User: The site on this L-fucose mutarotase from Acidobacteriota mixes charged helix surfaces with hydrophobic side chains and exposed loop backbone. How can a nanobody suit all three?

The target sequence: MKKSAPKKSRVSKKNKRYCLTLDLKNDPKLIAEYKKYHEKIWPEITRSITGSGIVDLEIYLLGTRMFMIMEVNGKFSFEAKSKADESNPKVQEWEQLMWKFQQPLPQAKPGQKWMLMDRIFKLES

The starting nanobody, numbered sequentially rather than by an antibody scheme: QVQLVESGGALVQPGGSLRLSCAASGFTSNYYSPRWYRQAPGKEREWVAGMRAQFGVISYEDSVKGRFTISRDDARNTVYLQMNSLKPEDTAVYYCNVLGEGNYWGQGTQVTVSS

Folding the sequences together gives this model.
């Protein structure tokens, strides 16, 4: 029953990377509470993230400015994630909670929060 | 006080079009995710379309994609649902929903598609 593993070609499709930004409200108590929620996020949120094809996700904070970097595999699309979230009550509950802390950027249109950033430089090999 | 008021529901024949409106008032900020839901008799309320704040995407339930369009007019603080090529299965009460710091619902507007 054992079979040698097929040899991997070096031509594997790489995961895609997306970078996004968003602010927190400028209130130290709210910032501290936001950080605490991210020390152990709800398991349902973790499952939603990983189930959508996001293989890694980190959020960084400097002052009130946040930076999210996430890597996604071929399963992921923003549209598919959005549709799944709309049918997930726990994601909607988490999103409602996050509005307490989050502050849209000045350039955000109504209803926009996390905004995609343009890549303006990539070091070539 | 936050209020959502839907309008534009009507009786139409199959293949017809309608535009639903949802007038929003009482919000202290524009930071919200507008959505449309519908509920047919004897069925659970189902999501139809949304302008999701996370990642800035518009999305639709598969059965309405290509026929329905969600939009907003920020100057009027109004959300729209343009419904084209209507089918009898689109018959439902349509609800505007806004998710922000609260989860707010309108009263609904009846759409009936019947020959």
């Amino acid at each position: 029953m054992k079979k040698s593993a097929p040899k991997k070609s070096r031509v594997s499709k790489k995961n895609k990377r997306y970078c996004l930004t968003l602010d927190l409200k400028n209130d130290p108590k709210l910032i501290a509470e936001y950080k605490k929620y991210h020390e152990k996020i709800w398991p349902e949120i973790t499952r939603s993230i990983t189930g959508s094809g996001i293989v890694d996700l980190e959020i960084y904070l400097l002052g009130t400015r946040m930076f999210m970097i996430m890597e996604v595999n071929g399963k992921f699309s923003f549209e598919a994630k959005s549709k799944a979230d709309e049918s997930n009550p726990k994601v909607q509950e988490w999103e409602q909670l996050m509005w307490k802390f989050q502050q849209p950027l000045p350039q955000a249109k109504p209803g926009q929060k996390w905004m995609l950033m343009d890549r303006i430089f990539k070091l070539e090999s | 006080q936050v209020q959502l008021v839907e309008s534009g529901g009507a009786l139409v024949q199959p293949g017809g079009s309608l535009r639903l409106s949802c007038a929003a008032s009482g919000f202290t900020s524009n930071y919200y995710s507008p959505r449309w839901y519908r509920q047919a008799p004897g069925k659970e309320r189902e999501w139809v379309a949304g302008m999701r704040a996370q990642f800035g995407v518009i999305s639709y339930e598969d059965s309405v994609k290509g026929r329905f369009t969600i939009s907003r007019d920020d100057a009027r603080n109004t959300v729209y649902l343009q419904m084209n090529s209507l089918k009898p299965e689109d018959t439902a009460v349509y609800y505007c929903n806004v998710l922000g710091e609260g989860n707010y619902w309108g009263q609904g507007t009846q759409v009936t598609v019947s020959s």

Reply: It has to offset the cost of stripping water from polar groups while fitting closely against nonpolar ones. All structures and binding effects here are computed, not measured. Each step substitutes nanobody residues and is compared with the reference, the best design so far.

User: Is Ser33Gly/Asn103Ser predicted to favour binding or disfavour it?

Reply: It strongly disfavours it, by prediction, and no reliable complex emerges. Ser33 in CDR1 has no steady contact, and Asn103 in CDR3 only grazes the target's Gln96. Lost contacts explain little, though glycine might loosen the loop.

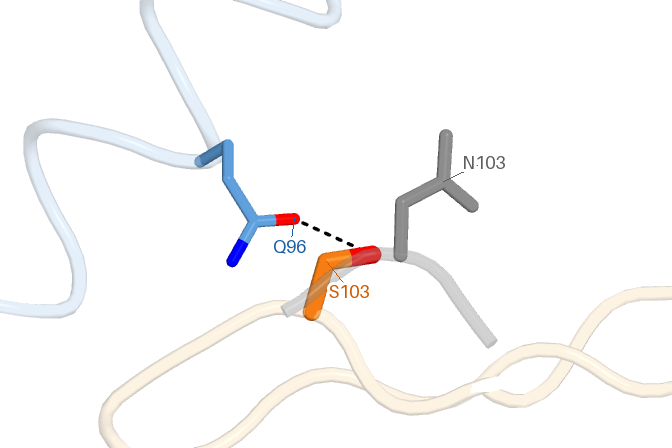
Asn103Ser near the target's Gln96, with the old side chain in gray, the new in orange and target residues in blue. In every panel, a dashed line is a polar contact in that particular model; some don't hold up in repeat predictions, and the text doesn't count them.

User: Would Phe55Ile be expected to raise or lower binding?

Reply: Lower it sharply, most likely. Phe55 in CDR2 rests against the target's Leu20 and Phe78, and with isoleucine the placement becomes uncertain. A smaller, branched side chain probably cannot cover this hydrophobic patch as a flat ring does.

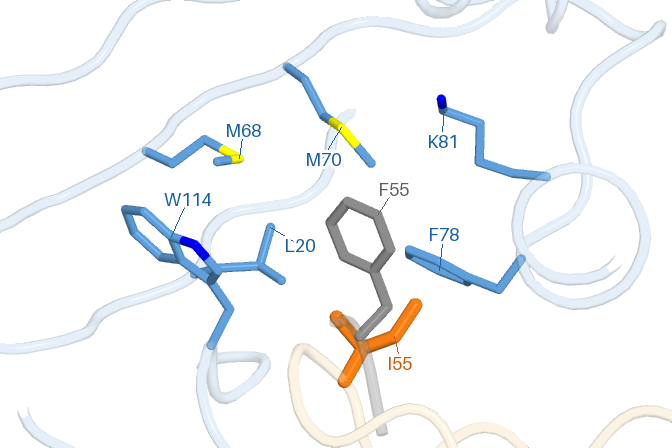
Phe55Ile with the target's Leu20, Met68, Met70 and Phe78.

User: Assume Gln54Ile/Ser59Leu is introduced. Is binding predicted to drop?

Reply: Yes, steeply, leaving no dependable pose. In CDR2, Gln54 lies against the target's Glu95, and Ser59 hydrogen-bonds to its Ser82. Both replacements bring hydrocarbon to polar partners, so either could be responsible.

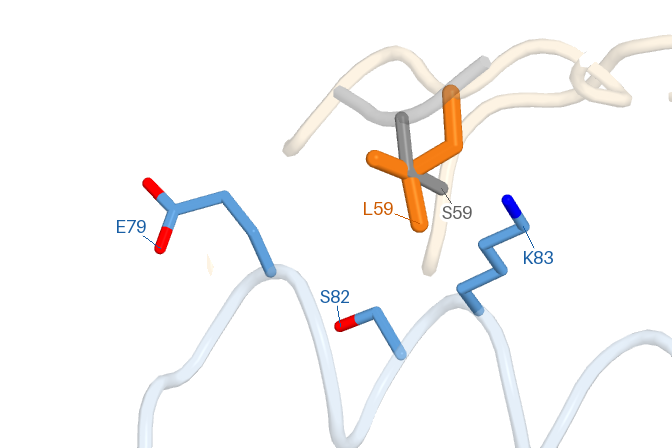
Ser59Leu with the target's Glu79, Ser82 and Lys83.

User: Does Arg52Thr help predicted binding or hinder it?

Reply: Neither, the predictions suggest, so the reference stays. Arg52 in CDR2 forms salt bridges with the target's Asp85 and Glu95, whereas threonine just touches its Ser82. Those bridges apparently bring little net gain, perhaps because burying the charges costs as much as pairing them repays.

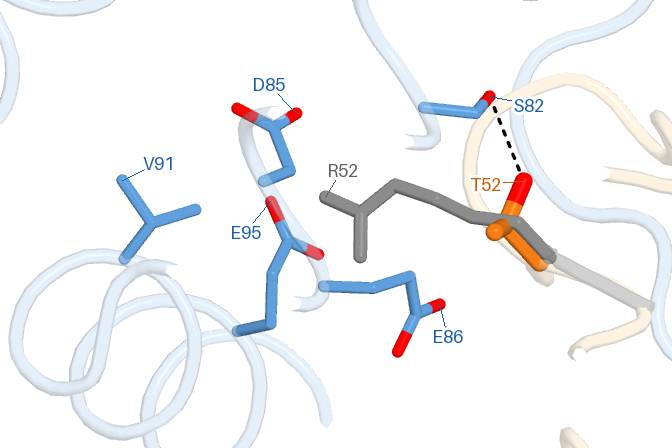
Arg52Thr with the target's Ser82, Asp85 and Glu95.

User: Relative to the reference, would Arg52Lys/Ser59Lys be expected to raise or lower binding?

Reply: Lower it greatly, in all likelihood, and no trustworthy pose remains. Lysine keeps the charge at 52, but at 59 it replaces a short hydrogen-bonding group with a long cation near the target's Lys83. Repulsion or crowding is plausible, though the two effects cannot be separated.

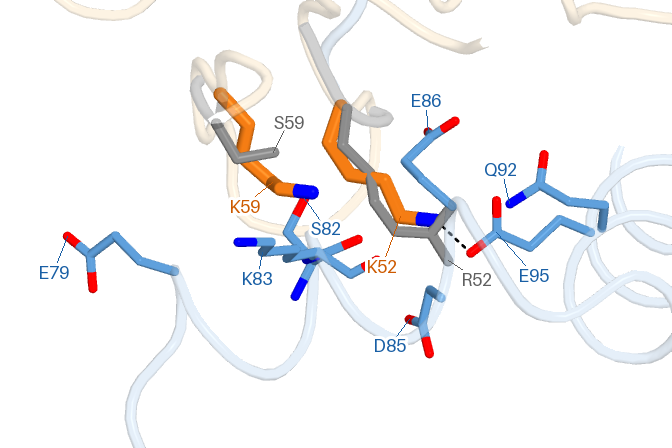
Arg52Lys/Ser59Lys with the target's Ser82, Lys83, Asp85 and Glu95.

User: Suppose Tyr31Lys/Arg35Tyr goes in. Is binding predicted to fall?

Reply: Yes, a long way, with no settled binding mode. In CDR1, Tyr31 sits against the target's Trp99 and Pro104, while Arg35 makes a salt bridge with its Glu86 and a hydrogen bond with its Gln92. The pair puts charge beside nonpolar rings and removes it beside an acid, and either might hurt.

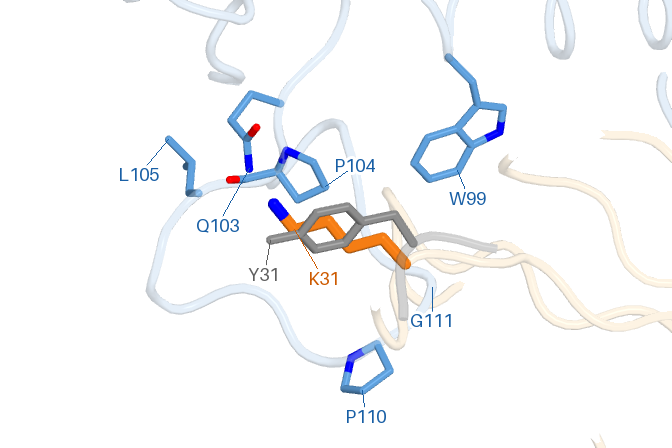
Tyr31Lys, laid onto the reference's pose, with the target's Trp99, Pro104 and Pro110.

User: Is Gly100Asp favourable or unfavourable?

Reply: Very unfavourable, as modelled, and the complex becomes uncertain. Gly100 in CDR3 only brushes the target's Gln96 and Trp99. There may be no room for a carboxylate, or the loop may need glycine's backbone freedom.

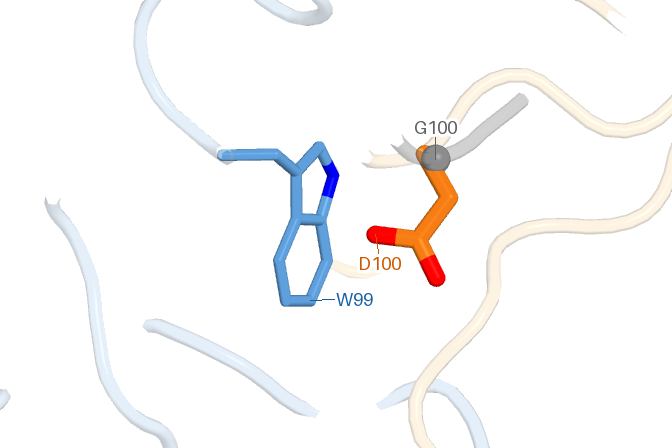
Gly100Asp beside the target's Trp99.

User: Is Ala53Arg expected to strengthen or weaken binding?

Reply: It is expected to weaken it severely, leaving no credible pose. Ala53 in CDR2 tucks against the target's Trp99 and Lys113, and its backbone hydrogen-bonds to those of Gly111 and Lys113. Arginine is probably too large for so close an approach.

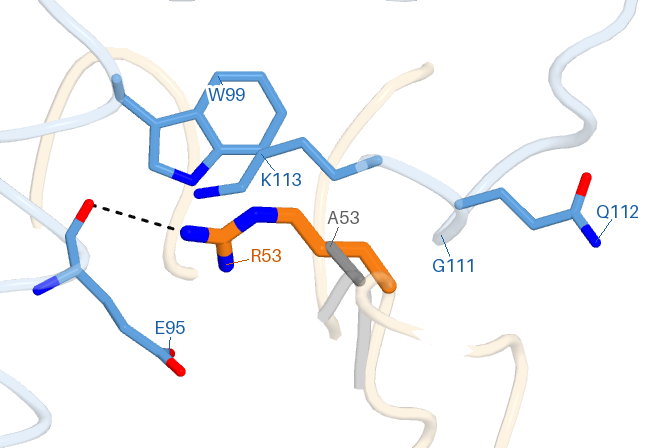
Ala53Arg with the target's Glu95, Trp99, Gly111 and Lys113.

User: Assume Arg52Ser is made. Does predicted binding drop?

Reply: No, it rises, and this becomes the reference. Serine gives up both salt bridges and only skims the target's Ser82 and Glu86. The binder's Gln54 gains a backbone hydrogen bond with the target's Trp114, and Val57 meets the target's Glu79, while Ala53 loses its bond to Gly111. Removing bulk may let CDR2 settle differently, with threonine perhaps still too large to give that benefit.

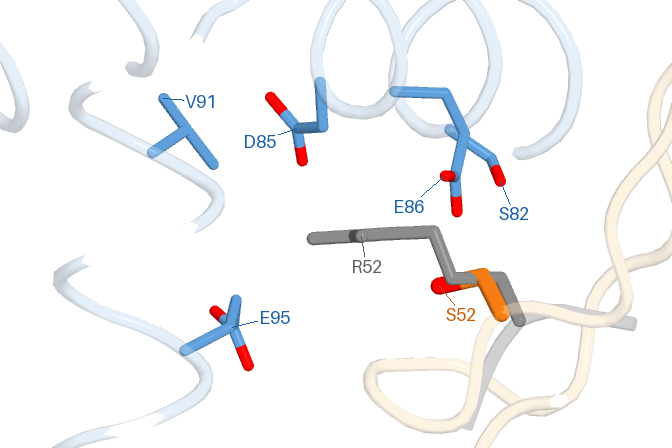
Arg52Ser with the target's Ser82, Asp85, Glu86 and Glu95.

User: As modelled, does Arg35Trp favour binding or disfavour it?

Reply: It disfavours it heavily in the prediction, and no reliable pose survives. Tryptophan cannot reproduce the salt bridge to the target's Glu86 and is ill-shaped to reach its Gln92 as arginine does. Unlike the arginine at 52, this one seems necessary.

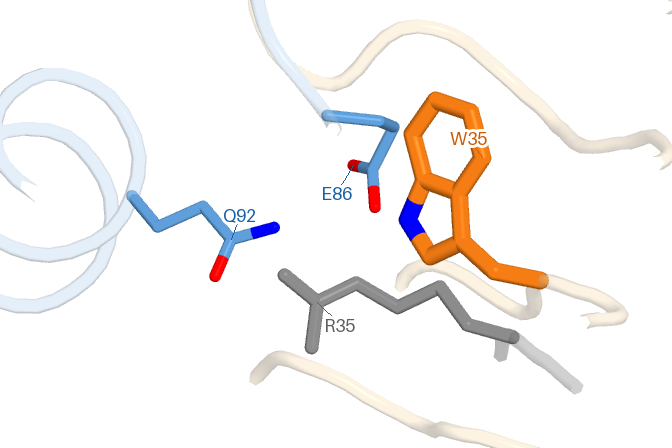
Arg35Trp with the target's Glu86 and Gln92.

User: Would Ser59Asn/Leu99Val be expected to raise or lower binding?

Reply: Lower it a great deal, most likely. Asn59 keeps serine's contact with the target's Lys83 and adds a hydrogen bond to its Ser82. Val99 in CDR3 meets the target's Gln96 as leucine does, and Val57 loses touch with the target's Glu79. These small shifts do not explain so large a fall.

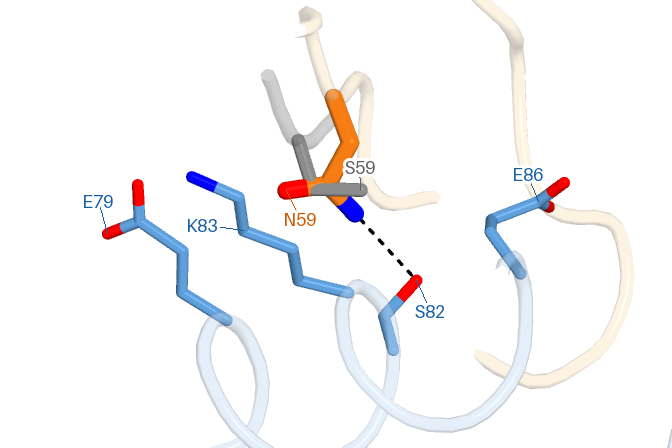
Ser59Asn with the target's Glu79, Ser82, Lys83 and Glu86.

User: With Asn30Ser, is binding predicted to drop?

Reply: No, it is predicted to stay about level, so Asn30 is retained. This CDR1 position trades contact with the target's Pro110 for a backbone hydrogen bond to its Gly111, apparently an even exchange.

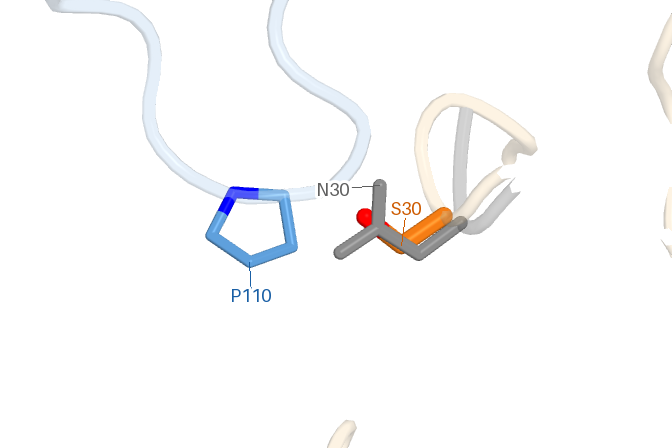
Asn30Ser beside the target's Pro110.

User: Is Tyr32Trp/Phe55Trp predicted to work for binding or against it?

Reply: For it, by prediction, and both substitutions join the reference. Position 32 in CDR1 only grazes the target's Trp99 and Gly111 with either ring. Phe55 touches the target's Leu20, Phe78 and Trp114, whereas Trp55 spreads over Met68, Met70, Phe78, Lys81 and Ser82 and hydrogen-bonds to Asp85.

Elsewhere, the binder's Tyr31 gains contacts, Val57 loses some, and Gln54 swaps its backbone bond to the target's Trp114 for packing. An indole offers both a broad face and an NH donor, which plausibly suits a hydrophobic patch edged by an acid, but neither substitution is tested alone.

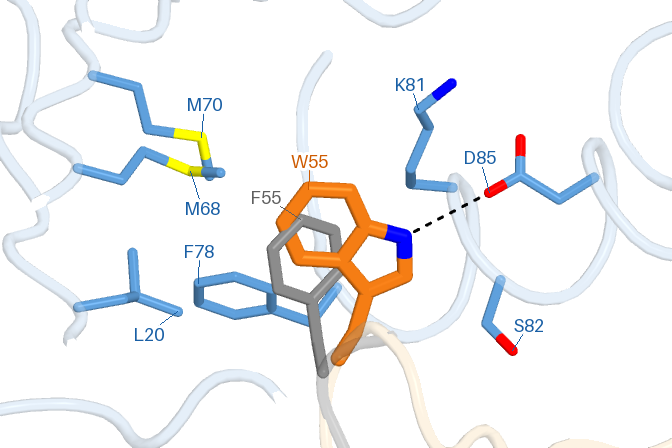
Phe55Trp with the target's Met68, Met70, Phe78 and Asp85.

User: Against that reference, would Tyr31Leu/Ser52Tyr be predicted to raise or lower binding?

Reply: Lower it, most likely. Leu31 keeps the target's Trp99 and Pro104 but lets go of its Gly111 and Lys113. Tyr52 presses on the target's Ser82, Asp85, Glu86 and Glu95, hydrogen-bonding to Asp85. Although backbone bonds form elsewhere, the binder's Trp55 loses its bond to Asp85, and Ser59 its bond to Ser82. Tyrosine may be displacing its neighbours, though leucine could contribute.

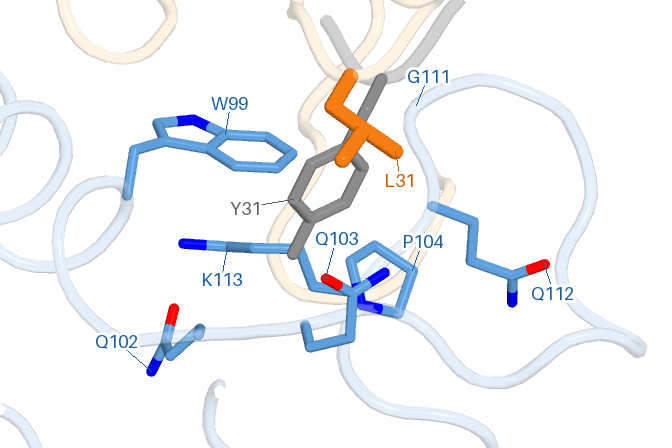
Tyr31Leu with the target's Trp99, Pro104, Gly111 and Lys113.

User: Assume Tyr31Asn/Gln54Ser is introduced. Is binding predicted to drop?

Reply: No, it is predicted to rise, and the pair is carried forward. Asn31 keeps the same target contacts as leucine, Trp99 and Pro104, so a ring seems dispensable there. Ser54 replaces glutamine's packing on the target's Glu95 and Trp114 with a hydrogen bond to Glu95, while the binder's Leu99 loses contact with the target's Trp99. A short hydroxyl may suit that carboxylate, but the credit belongs to the pair.

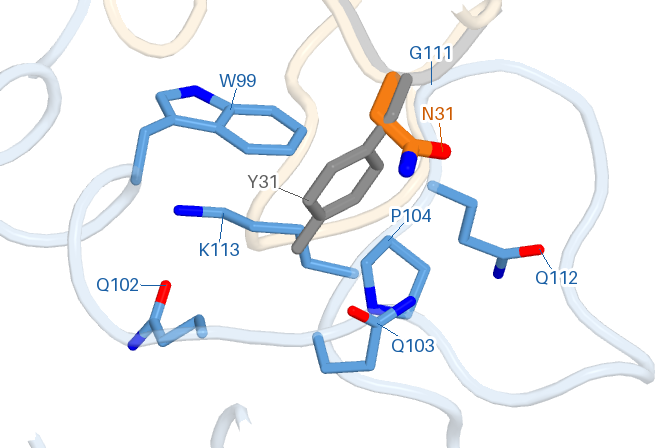
Tyr31Asn with the target's Trp99, Pro104, Gly111 and Lys113.

User: Is Ala53Trp/Gly100Ser expected to favour binding or disfavour it?

Reply: It markedly disfavours it, as computed. Trp53 hydrogen-bonds to the target's Glu95 but gives up alanine's contact with Trp99 and backbone bond to Lys113. Ser100, like glycine, only brushes the target. New backbone bonds appear, but the binder's Asn30 and Trp55 lose their hydrogen bonds to the target's Gly111 and Asp85, respectively. Bulk at 53 probably shifts the loop, although serine may share the blame.

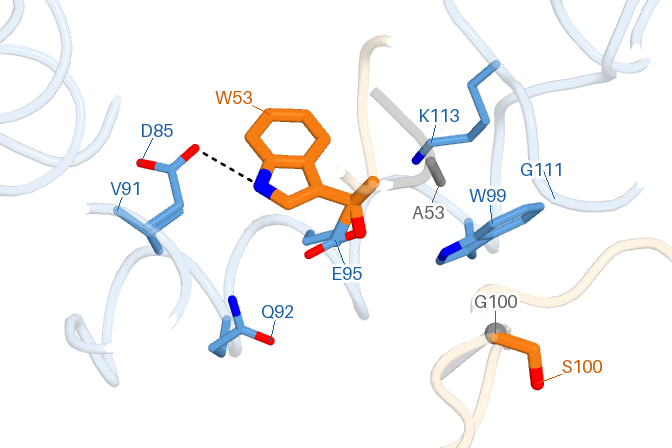
Ala53Trp/Gly100Ser with the target's Asp85, Glu95, Trp99 and Lys113.

User: Which design comes out best overall?

Reply: The one carrying Tyr31Asn/Tyr32Trp/Arg52Ser/Gln54Ser/Phe55Trp. It is predicted to bind far better than the start, with a confidently modelled interface.

Its sequence: QVQLVESGGALVQPGGSLRLSCAASGFTSNNWSPRWYRQAPGKEREWVAGMSASWGVISYEDSVKGRFTISRDDARNTVYLQMNSLKPEDTAVYYCNVLGEGNYWGQGTQVTVSS

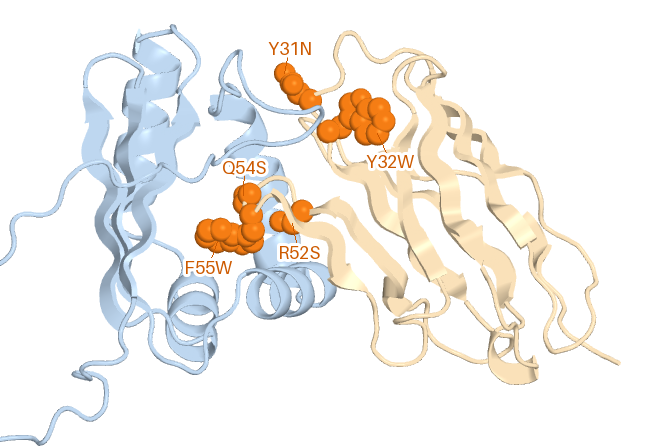
The final complex, with the target in pale blue, the binder in pale orange and side chains that differ from the start as orange spheres.

User: What does this target want from a binder?

Reply: The predictions favour a large aromatic at binder position 55, covering the target's Leu20, Met68, Met70 and Phe78, with tryptophan also bonding to Asp85. Around it they favour small residues: serine at 52, alanine at 53 for backbone pairing with the target's Lys113, and glycine at 100. Serines at 54 and 59, bonding to the target's Glu95 and Ser82, are supported only by paired substitutions, as are Asn31 and Trp32.

They also favour keeping Arg35 against the target's Glu86 and Gln92. The binder's Asp62, Lys65 and Glu101 pair with the target's Lys83, Glu79 and Lys25, and framework Trp47 lies on Lys83 and Glu86, though none is varied.

They argue against isoleucine at 55, an aromatic at 35, bulk at 52 or 53 and aspartate at 100. Extra contacts alone do not improve predicted binding here, and a smaller side chain that leaves its neighbours room can do more.